The target is a HIT domain-containing protein from Pseudomonadota.

Target sequence: MFQLHPQLSRDCFAVTSMPLSDLLLMNDAQFPWLILVPRVEEAREIIDLSFSEQQTLWRESAWVSEILRDDFKAHKLNVAALGNHVPQLHLHHIARQTTDAAWPDPVWGRVQPLAYTKAQAQQRVDFVAQAINEKIRSL

Starting antibody Fv, numbered sequentially along each chain: VH: QVQLVQSGAEVKKPGASVKVSCKAFGYRFALFDIHWVRQAPGQGLEWVGWINPNLGETNYAQKFQGRVTMTRDTSISTAYMELSRLRSDDTAVYYCARALNATVIFDIWGQGTMVTVSS VL: DIQMTQSPSSVSASVGDRVTIACRASESVDGDLNWYQQRPGKAPQLLIYAANTLRSGVPSRFSGSGSGTDFTLTINSLQPEDFATYYCQQDYIPSVTFGGGTKLEIK

A model of the two together, with the target as the first chain:
Amino acid sequence: MFQLHPQLSRDCFAVTSMPLSDLLLMNDAQFPWLILVPRVEEAREIIDLSFSEQQTLWRESAWVSEILRDDFKAHKLNVAALGNHVPQLHLHHIARQTTDAAWPDPVWGRVQPLAYTKAQAQQRVDFVAQAINEKIRSL
Amino acid sequence: QVQLVQSGAEVKKPGASVKVSCKAFGYRFALFDIHWVRQAPGQGLEWVGWINPNLGETNYAQKFQGRVTMTRDTSISTAYMELSRLRSDDTAVYYCARALNATVIFDIWGQGTMVTVSS
Amino acid sequence: DIQMTQSPSSVSASVGDRVTIACRASESVDGDLNWYQQRPGKAPQLLIYAANTLRSGVPSRFSGSGSGTDFTLTINSLQPEDFATYYCQQDYIPSVTFGGGTKLEIK
């Protein structure tokens, strides 16, 4: 049975579920930072997914990327699967601005996280969940 | 749609235990905290505690420490609250409610379970 | 624990009236204050979170304001379905507390 890795559960807020993946919001208010976690037991790498699952993942990634580009007005997107600490397959999507706390470097290891307030987390989760649900309904 | 459905009413004697269930529909049960809130007849709302279904972690209000146990079974998307050594002042409607993990904003509530403790 | 005090404990009003309900915390909760509506025989329902943010689907006649210790729920132009009990709730500290409730009755 698929179970979300404990570190992801502790570090992130749940946003919504998608056809293949759970969508999470990283608890760092300095960046609009969304994570797709495919609900595939024992998946560690993208190539552990079937071809059909990979296609679904990239469609979900495109929906997340559109939200970050269009609604969060990202100057640039960073998309990465970094699994050295958390080996469960998870795909980061980060909206970057030239004025953000880590620009031009990657966000990992650059700055201390700044936790959301409860209200900020709830508002962002609700906004993203609604936007994603609209994209899913449009299929 | 998204909803929480609770087990039926219970009548218990003082000193007994009660176990109330809360089954989730329409969302990923493991991703949201489940809180328990009770309401004595004609009274306000009182928080009992919460469980994180993914990790099984719990936190109980001080008043209920030692008498309440919260568990879950993720395979059937169900949370449980067990209250032991019941007394007449435990008579209440017991609600489960969903919150985003690490927040306490209850966006979905179960229908409530009446627990009556009488001799 | 943070004590939450609501006033009034009950209020009578007519359809179309404007009603204001107060909630006071014993110490600052910043903006971590939520409002719930409970109709008779039903579970509570979230109306407002973070003091002033309406939950999706809540009519715009509801509004919340305040910060720190003093908070207000306002209902403009009451409708028949608004006659219920209203609760405030702080989530500033892990020990969740609710106000005692304000029952809104038809006049």

All structures and binding effects reported here are predictions, not measurements.

## Mutant 1

Q: Is heavy-chain N101Y/A102Q tolerated without loss of affinity?

A: No, predicted affinity falls, and the starting design remains the parent. In its CDR-H3, N101 hydrogen-bonds to the backbone of target S9 and C12, while A102 grazes target K118. Losing those bonds may matter, but the mutant cannot be placed reliably on the target.

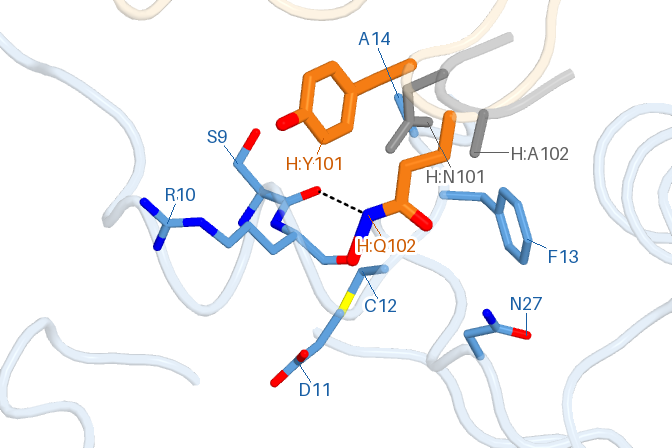
Heavy-chain N101Y/A102Q near target S9, C12 and F13, with old side chains gray, new ones orange and target residues blue. Only one of the repeated predictions is pictured each time, with dashes for its possible hydrogen bonds; a bond that most other predictions lack is treated as absent in the text.

## Mutant 2

Q: How does binding shift, if at all, with heavy-chain N101Y alone?

A: Predicted binding hardly shifts, so the parent stays. Tyrosine gives up the backbone bonds and only brushes target S9, R10 and F13. The previous loss therefore probably involves A102Q, alone or through the pairing.

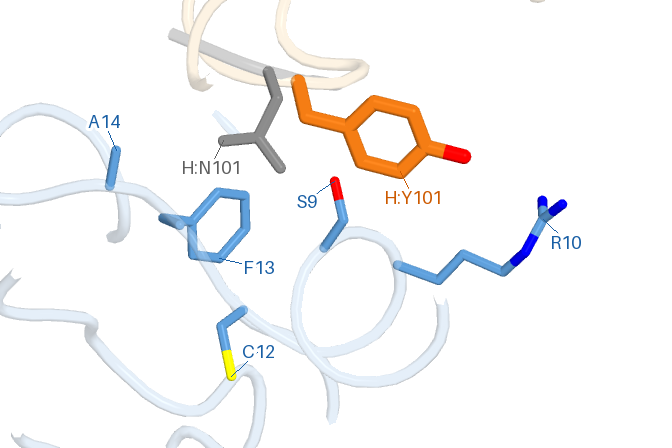
Heavy-chain N101Y near target S9, R10 and F13.

## Mutant 3

Q: Where does heavy-chain T103I land relative to the parent?

A: Above it in predicted affinity, and the substitution is kept. Threonine in CDR-H3 rests against target K118; isoleucine also reaches target F13, plausibly adding hydrophobic contact with the ring. Light-chain D91 meanwhile trades packing against target K118 for a salt bridge.

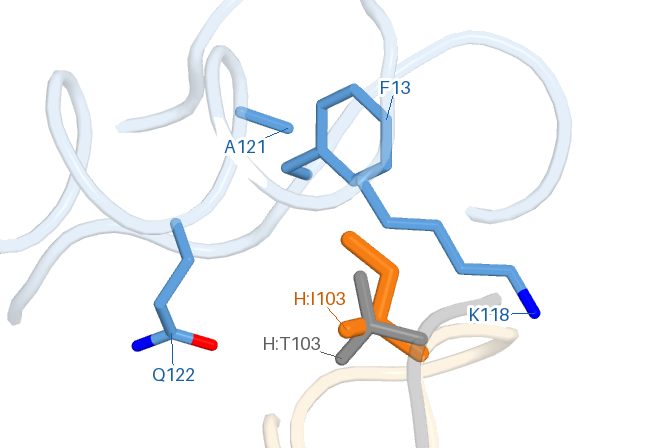
Heavy-chain T103I near target F13 and K118.

## Mutant 4

Q: Tighter or looser binding after light-chain Y92W?

A: Looser, by prediction, so tyrosine stays. Either ring in CDR-L3 only skims target K118, and the contacts do not explain the loss.

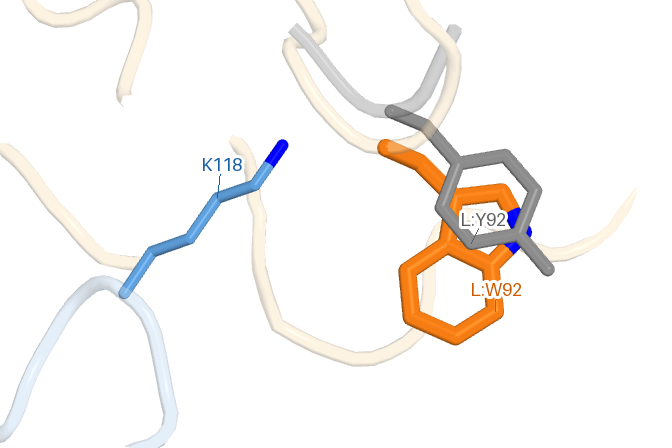
Light-chain Y92W near target K118.

## Mutant 5

Q: Does heavy-chain L100A/light-chain D32N hurt binding?

A: Yes, predicted binding suffers badly, and both are dropped. In the parent, heavy-chain L100 lies against target Q122 and V125, and light-chain D32 forms a salt bridge with target K118. Removing nonpolar bulk or the negative charge could each be costly, but the mutant's binding geometry is uncertain.

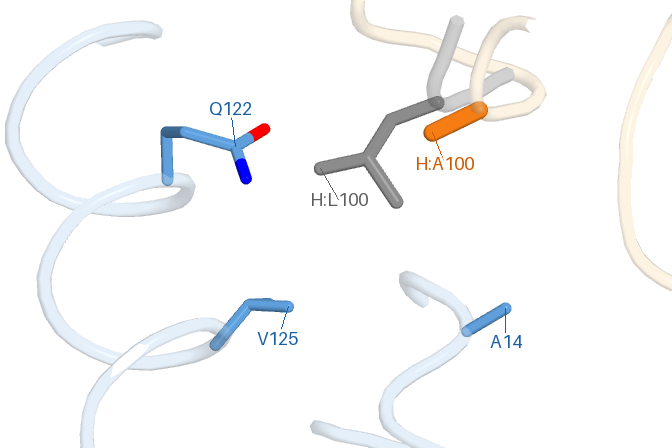
Heavy-chain L100A near target A14, Q122 and V125.

## Mutant 6

Q: Does affinity hold up under heavy-chain L31M/light-chain V29I?

A: No, computed affinity drops, and the parent stays. In CDR-H1, methionine keeps leucine's contacts with target A14 and D22 and adds target T16 and S17. Light-chain position 29 has no consistent contact either way. Touching more residues need not mean better binding, and neither substitution can be singled out.

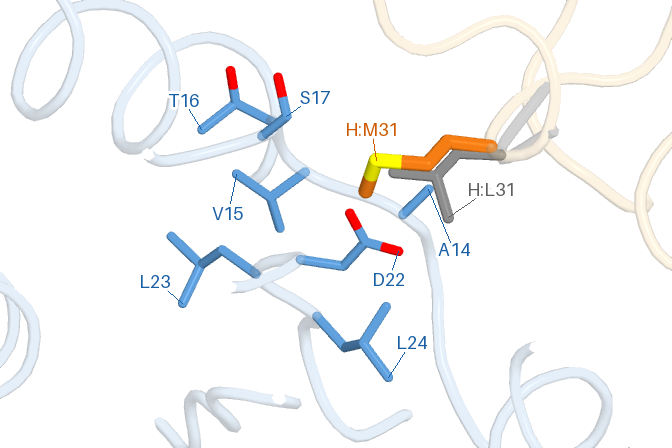
Heavy-chain L31M near target A14, T16, S17 and D22.

## Mutant 7

Q: Which way, if any, does heavy-chain A102Q/light-chain T53N move binding?

A: Predicted binding moves upward, making this the new parent. Unlike alanine, heavy-chain Q102 hydrogen-bonds to the backbone of target S9, R10 and C12 and leans on target F13. Neighbouring heavy-chain N101 gains a bond to the backbone of target A14. In CDR-L2, N53 replaces packing against target Q123 with a hydrogen bond. Either new amide could contribute.

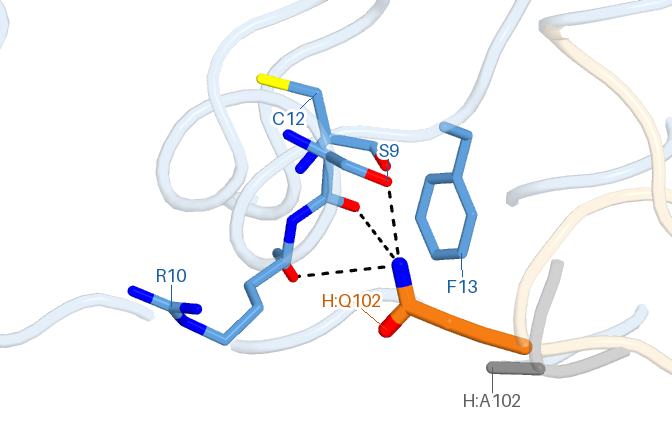
Heavy-chain A102Q near target S9, R10, C12 and F13.

## Mutant 8

Q: How does heavy-chain R28W compare with the parent?

A: It falls far below in predicted affinity and is discarded. Both side chains in CDR-H1 sit against target S17, D22 and R39, but tryptophan offers target D22 a hydrogen bond in place of a salt bridge. The charge pair apparently outweighs any repulsion between the arginine and target R39.

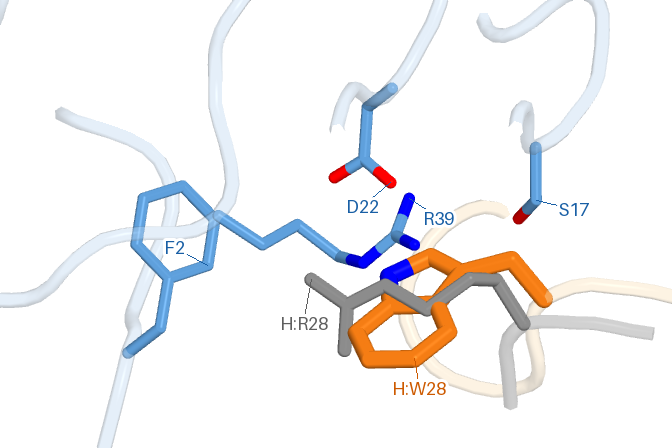
Heavy-chain R28W near target S17, D22 and R39.

## Mutant 9

Q: Does heavy-chain N54L/L55H tighten or loosen binding?

A: Modelled binding is much looser, so the parent stays. In CDR-H2, N54 hydrogen-bonds with target Q3 and L4, whereas leucine makes only glancing contacts. Histidine at heavy-chain 55 keeps contact with target P6 but loses Q3, and CDR-H3 also sheds bonds to the target backbone. A disrupted polar network is a plausible cause, with either substitution potentially responsible.

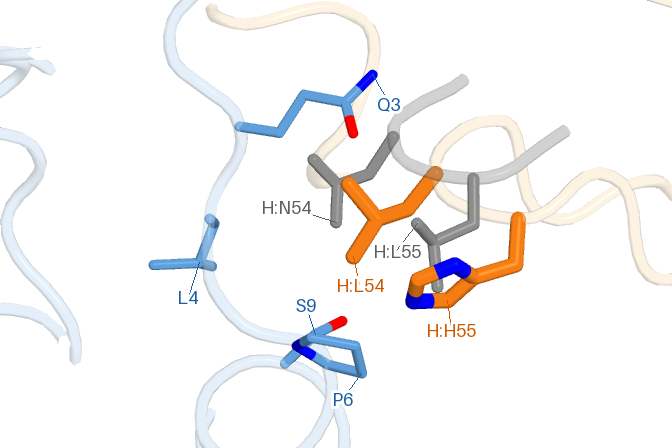
Heavy-chain N54L/L55H near target Q3, L4, P6 and S9.

## Mutant 10

Q: Is there a binding penalty for heavy-chain N54W/light-chain D32E?

A: Yes, a large predicted one, and neither is kept. Tryptophan preserves the hydrogen bonds with target Q3 and L4 and adds contact with target S9, while glutamate preserves the salt bridge to target K118. The larger side chains may fit less comfortably, but the contacts reveal no cause.

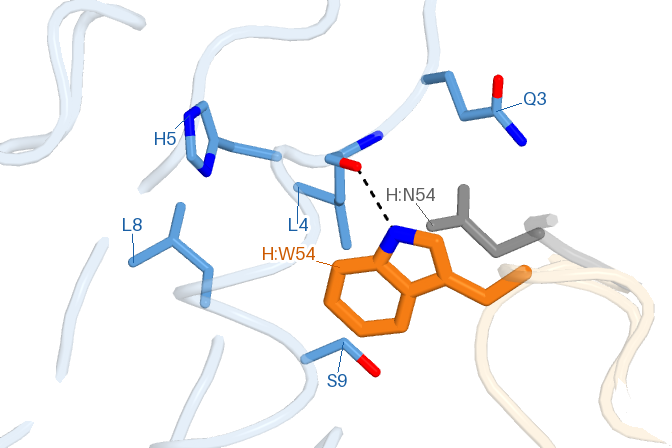
Heavy-chain N54W near target Q3, L4 and S9.

## Mutant 11

Q: Can the parent take heavy-chain F32A/light-chain A50L without losing affinity?

A: No, predicted affinity falls sharply, and the parent stays. Heavy-chain position 32 loses its light touch on target A14 and V15, while light-chain position 50, already against target A119, now reaches K118 too. Heavy-chain L100 loses contact with target V125, and heavy-chain N101 its bonds to target S9 and C12, suggesting that one or both size changes displace CDR-H3.

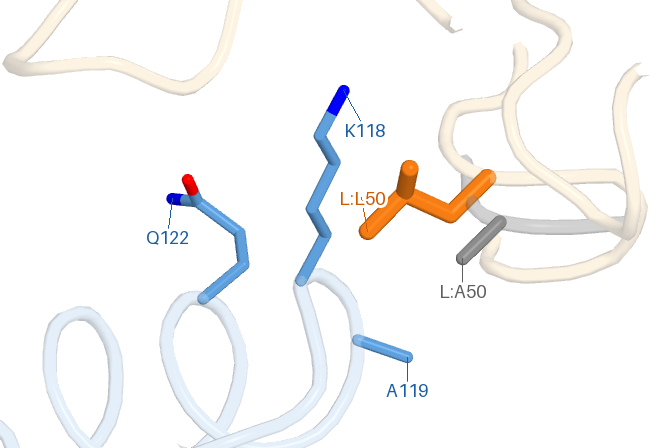
Light-chain A50L near target K118, A119 and Q122.

## Mutant 12

Q: How does binding respond to heavy-chain N52H/N101Y?

A: Predicted binding shifts strongly upward, and this becomes the parent. Histidine brings heavy-chain 52 just within reach of target S9. Tyrosine exchanges bonds to the target backbone for packing against target R10. Heavy-chain N54 gains hydrogen bonds to target Q3 and S9 while losing its backbone bond to Q3, and heavy-chain Q102 loses its bonds to target S9 and R10. N101Y alone is neutral in the starting design, so the gain probably depends on heavy-chain H52 or the accumulated substitutions.

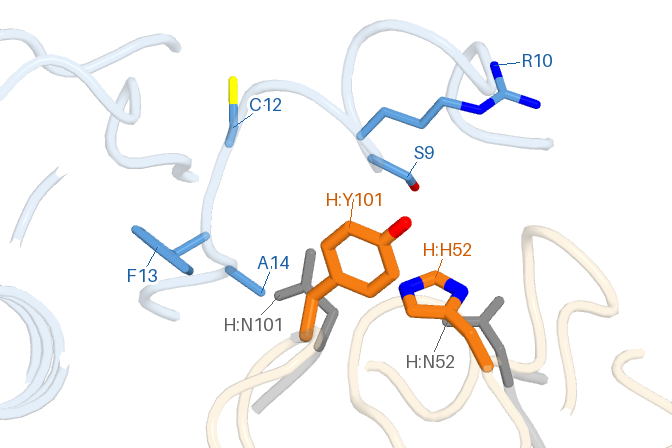
Heavy-chain N52H/N101Y near target S9, R10 and F13.

## Mutant 13

Q: Where does light-chain D91N/I93T stand against the parent?

A: On par in computed affinity, so the parent stays. In CDR-L3, position 91 loses its salt bridge and packing with target K118 but keeps its backbone hydrogen bond, and position 93 still has no lasting contact. A new backbone bond from light-chain Y92 to that lysine may compensate.

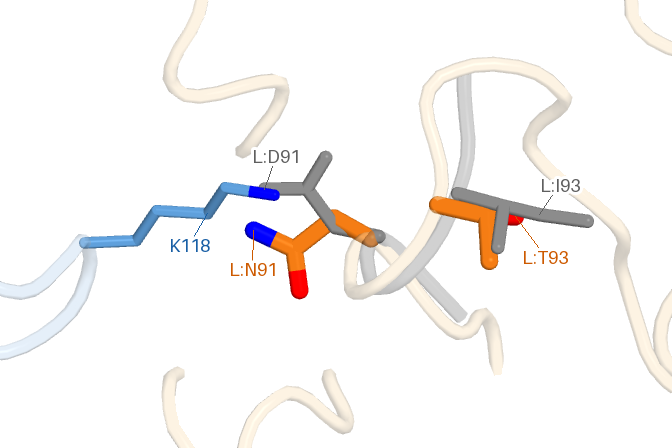
Light-chain D91N/I93T near target K118.

## Mutant 14

Q: Tighter or looser with heavy-chain V104Y?

A: Neither, by prediction, and valine stays. This CDR-H3 position makes no stable target contact with either side chain. Light-chain D91 loses its salt bridge to target K118, again suggesting that this bridge is dispensable.

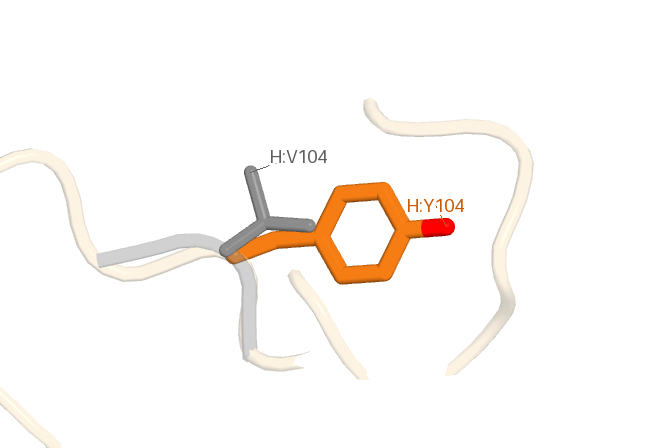
Heavy-chain V104Y, with no target residue close enough to draw.

## Mutant 15

Q: Would heavy-chain A30T/Q102K hurt binding?

A: Yes, binding is expected to suffer, and both are dropped. Before and after, heavy-chain 30 has no consistent contact and heavy-chain 102 only grazes target K118. Repulsion between the lysines is conceivable, but the contacts leave the cause open.

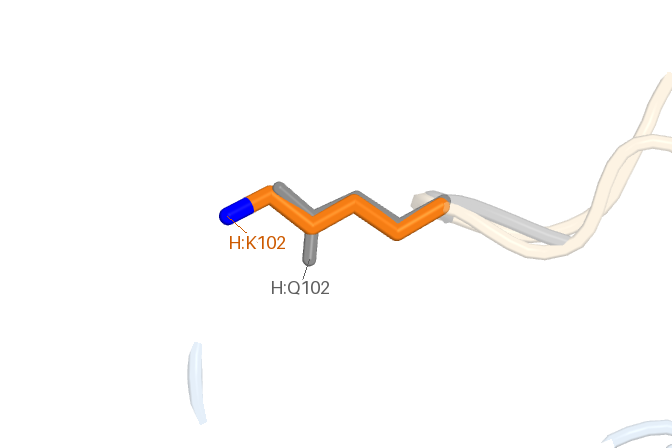
Heavy-chain Q102K, with no target residue close enough to draw.

## What the predictions favor

The best design is mutant 12, carrying heavy-chain N52H/N101Y/A102Q/T103I and light-chain T53N. Its interface is confidently modelled, and its predicted binding is far better than the starting design's.

Final sequence: VH: QVQLVQSGAEVKKPGASVKVSCKAFGYRFALFDIHWVRQAPGQGLEWVGWIHPNLGETNYAQKFQGRVTMTRDTSISTAYMELSRLRSDDTAVYYCARALYQIVIFDIWGQGTMVTVSS VL: DIQMTQSPSSVSASVGDRVTIACRASESVDGDLNWYQQRPGKAPQLLIYAANNLRSGVPSRFSGSGSGTDFTLTINSLQPEDFATYYCQQDYIPSVTFGGGTKLEIK

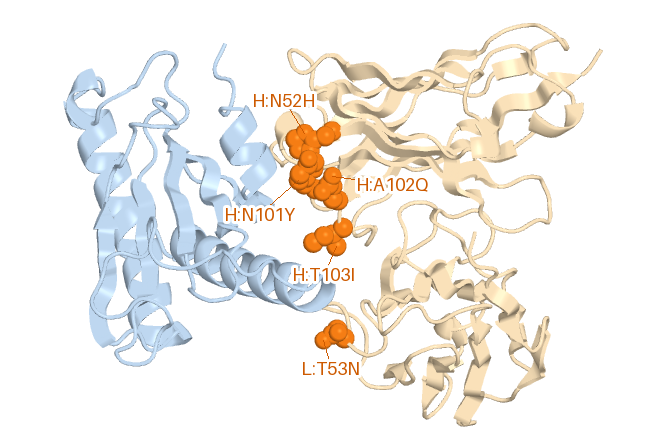
The final complex, with the target pale blue, the binder pale orange and side chains that differ from the start as orange spheres.

On the heavy chain, the predictions favor a positive R28 opposite target D22, a small polar N54 beside target Q3, L4 and S9, and branched nonpolar L100 and I103 around target F13 and the helix bearing K118 and V125. They also favor heavy-chain H52 and Y101 as a pair, near target S9 and R10.

The light chain meets that same helix, with an acidic D32 favored near target K118, a small A50 against target A119 and a polar N53 bonding to target Q123. These preferences, like that for heavy-chain N54, rest on double substitutions and are less certain. The charge on light-chain D91 appears optional.

The predictions disfavor tryptophan at heavy-chain 28 or light-chain 92, along with the combinations that shrink heavy-chain F32 or L100, put a large nonpolar side chain at heavy-chain 54, or introduce heavy-chain M31 or K102.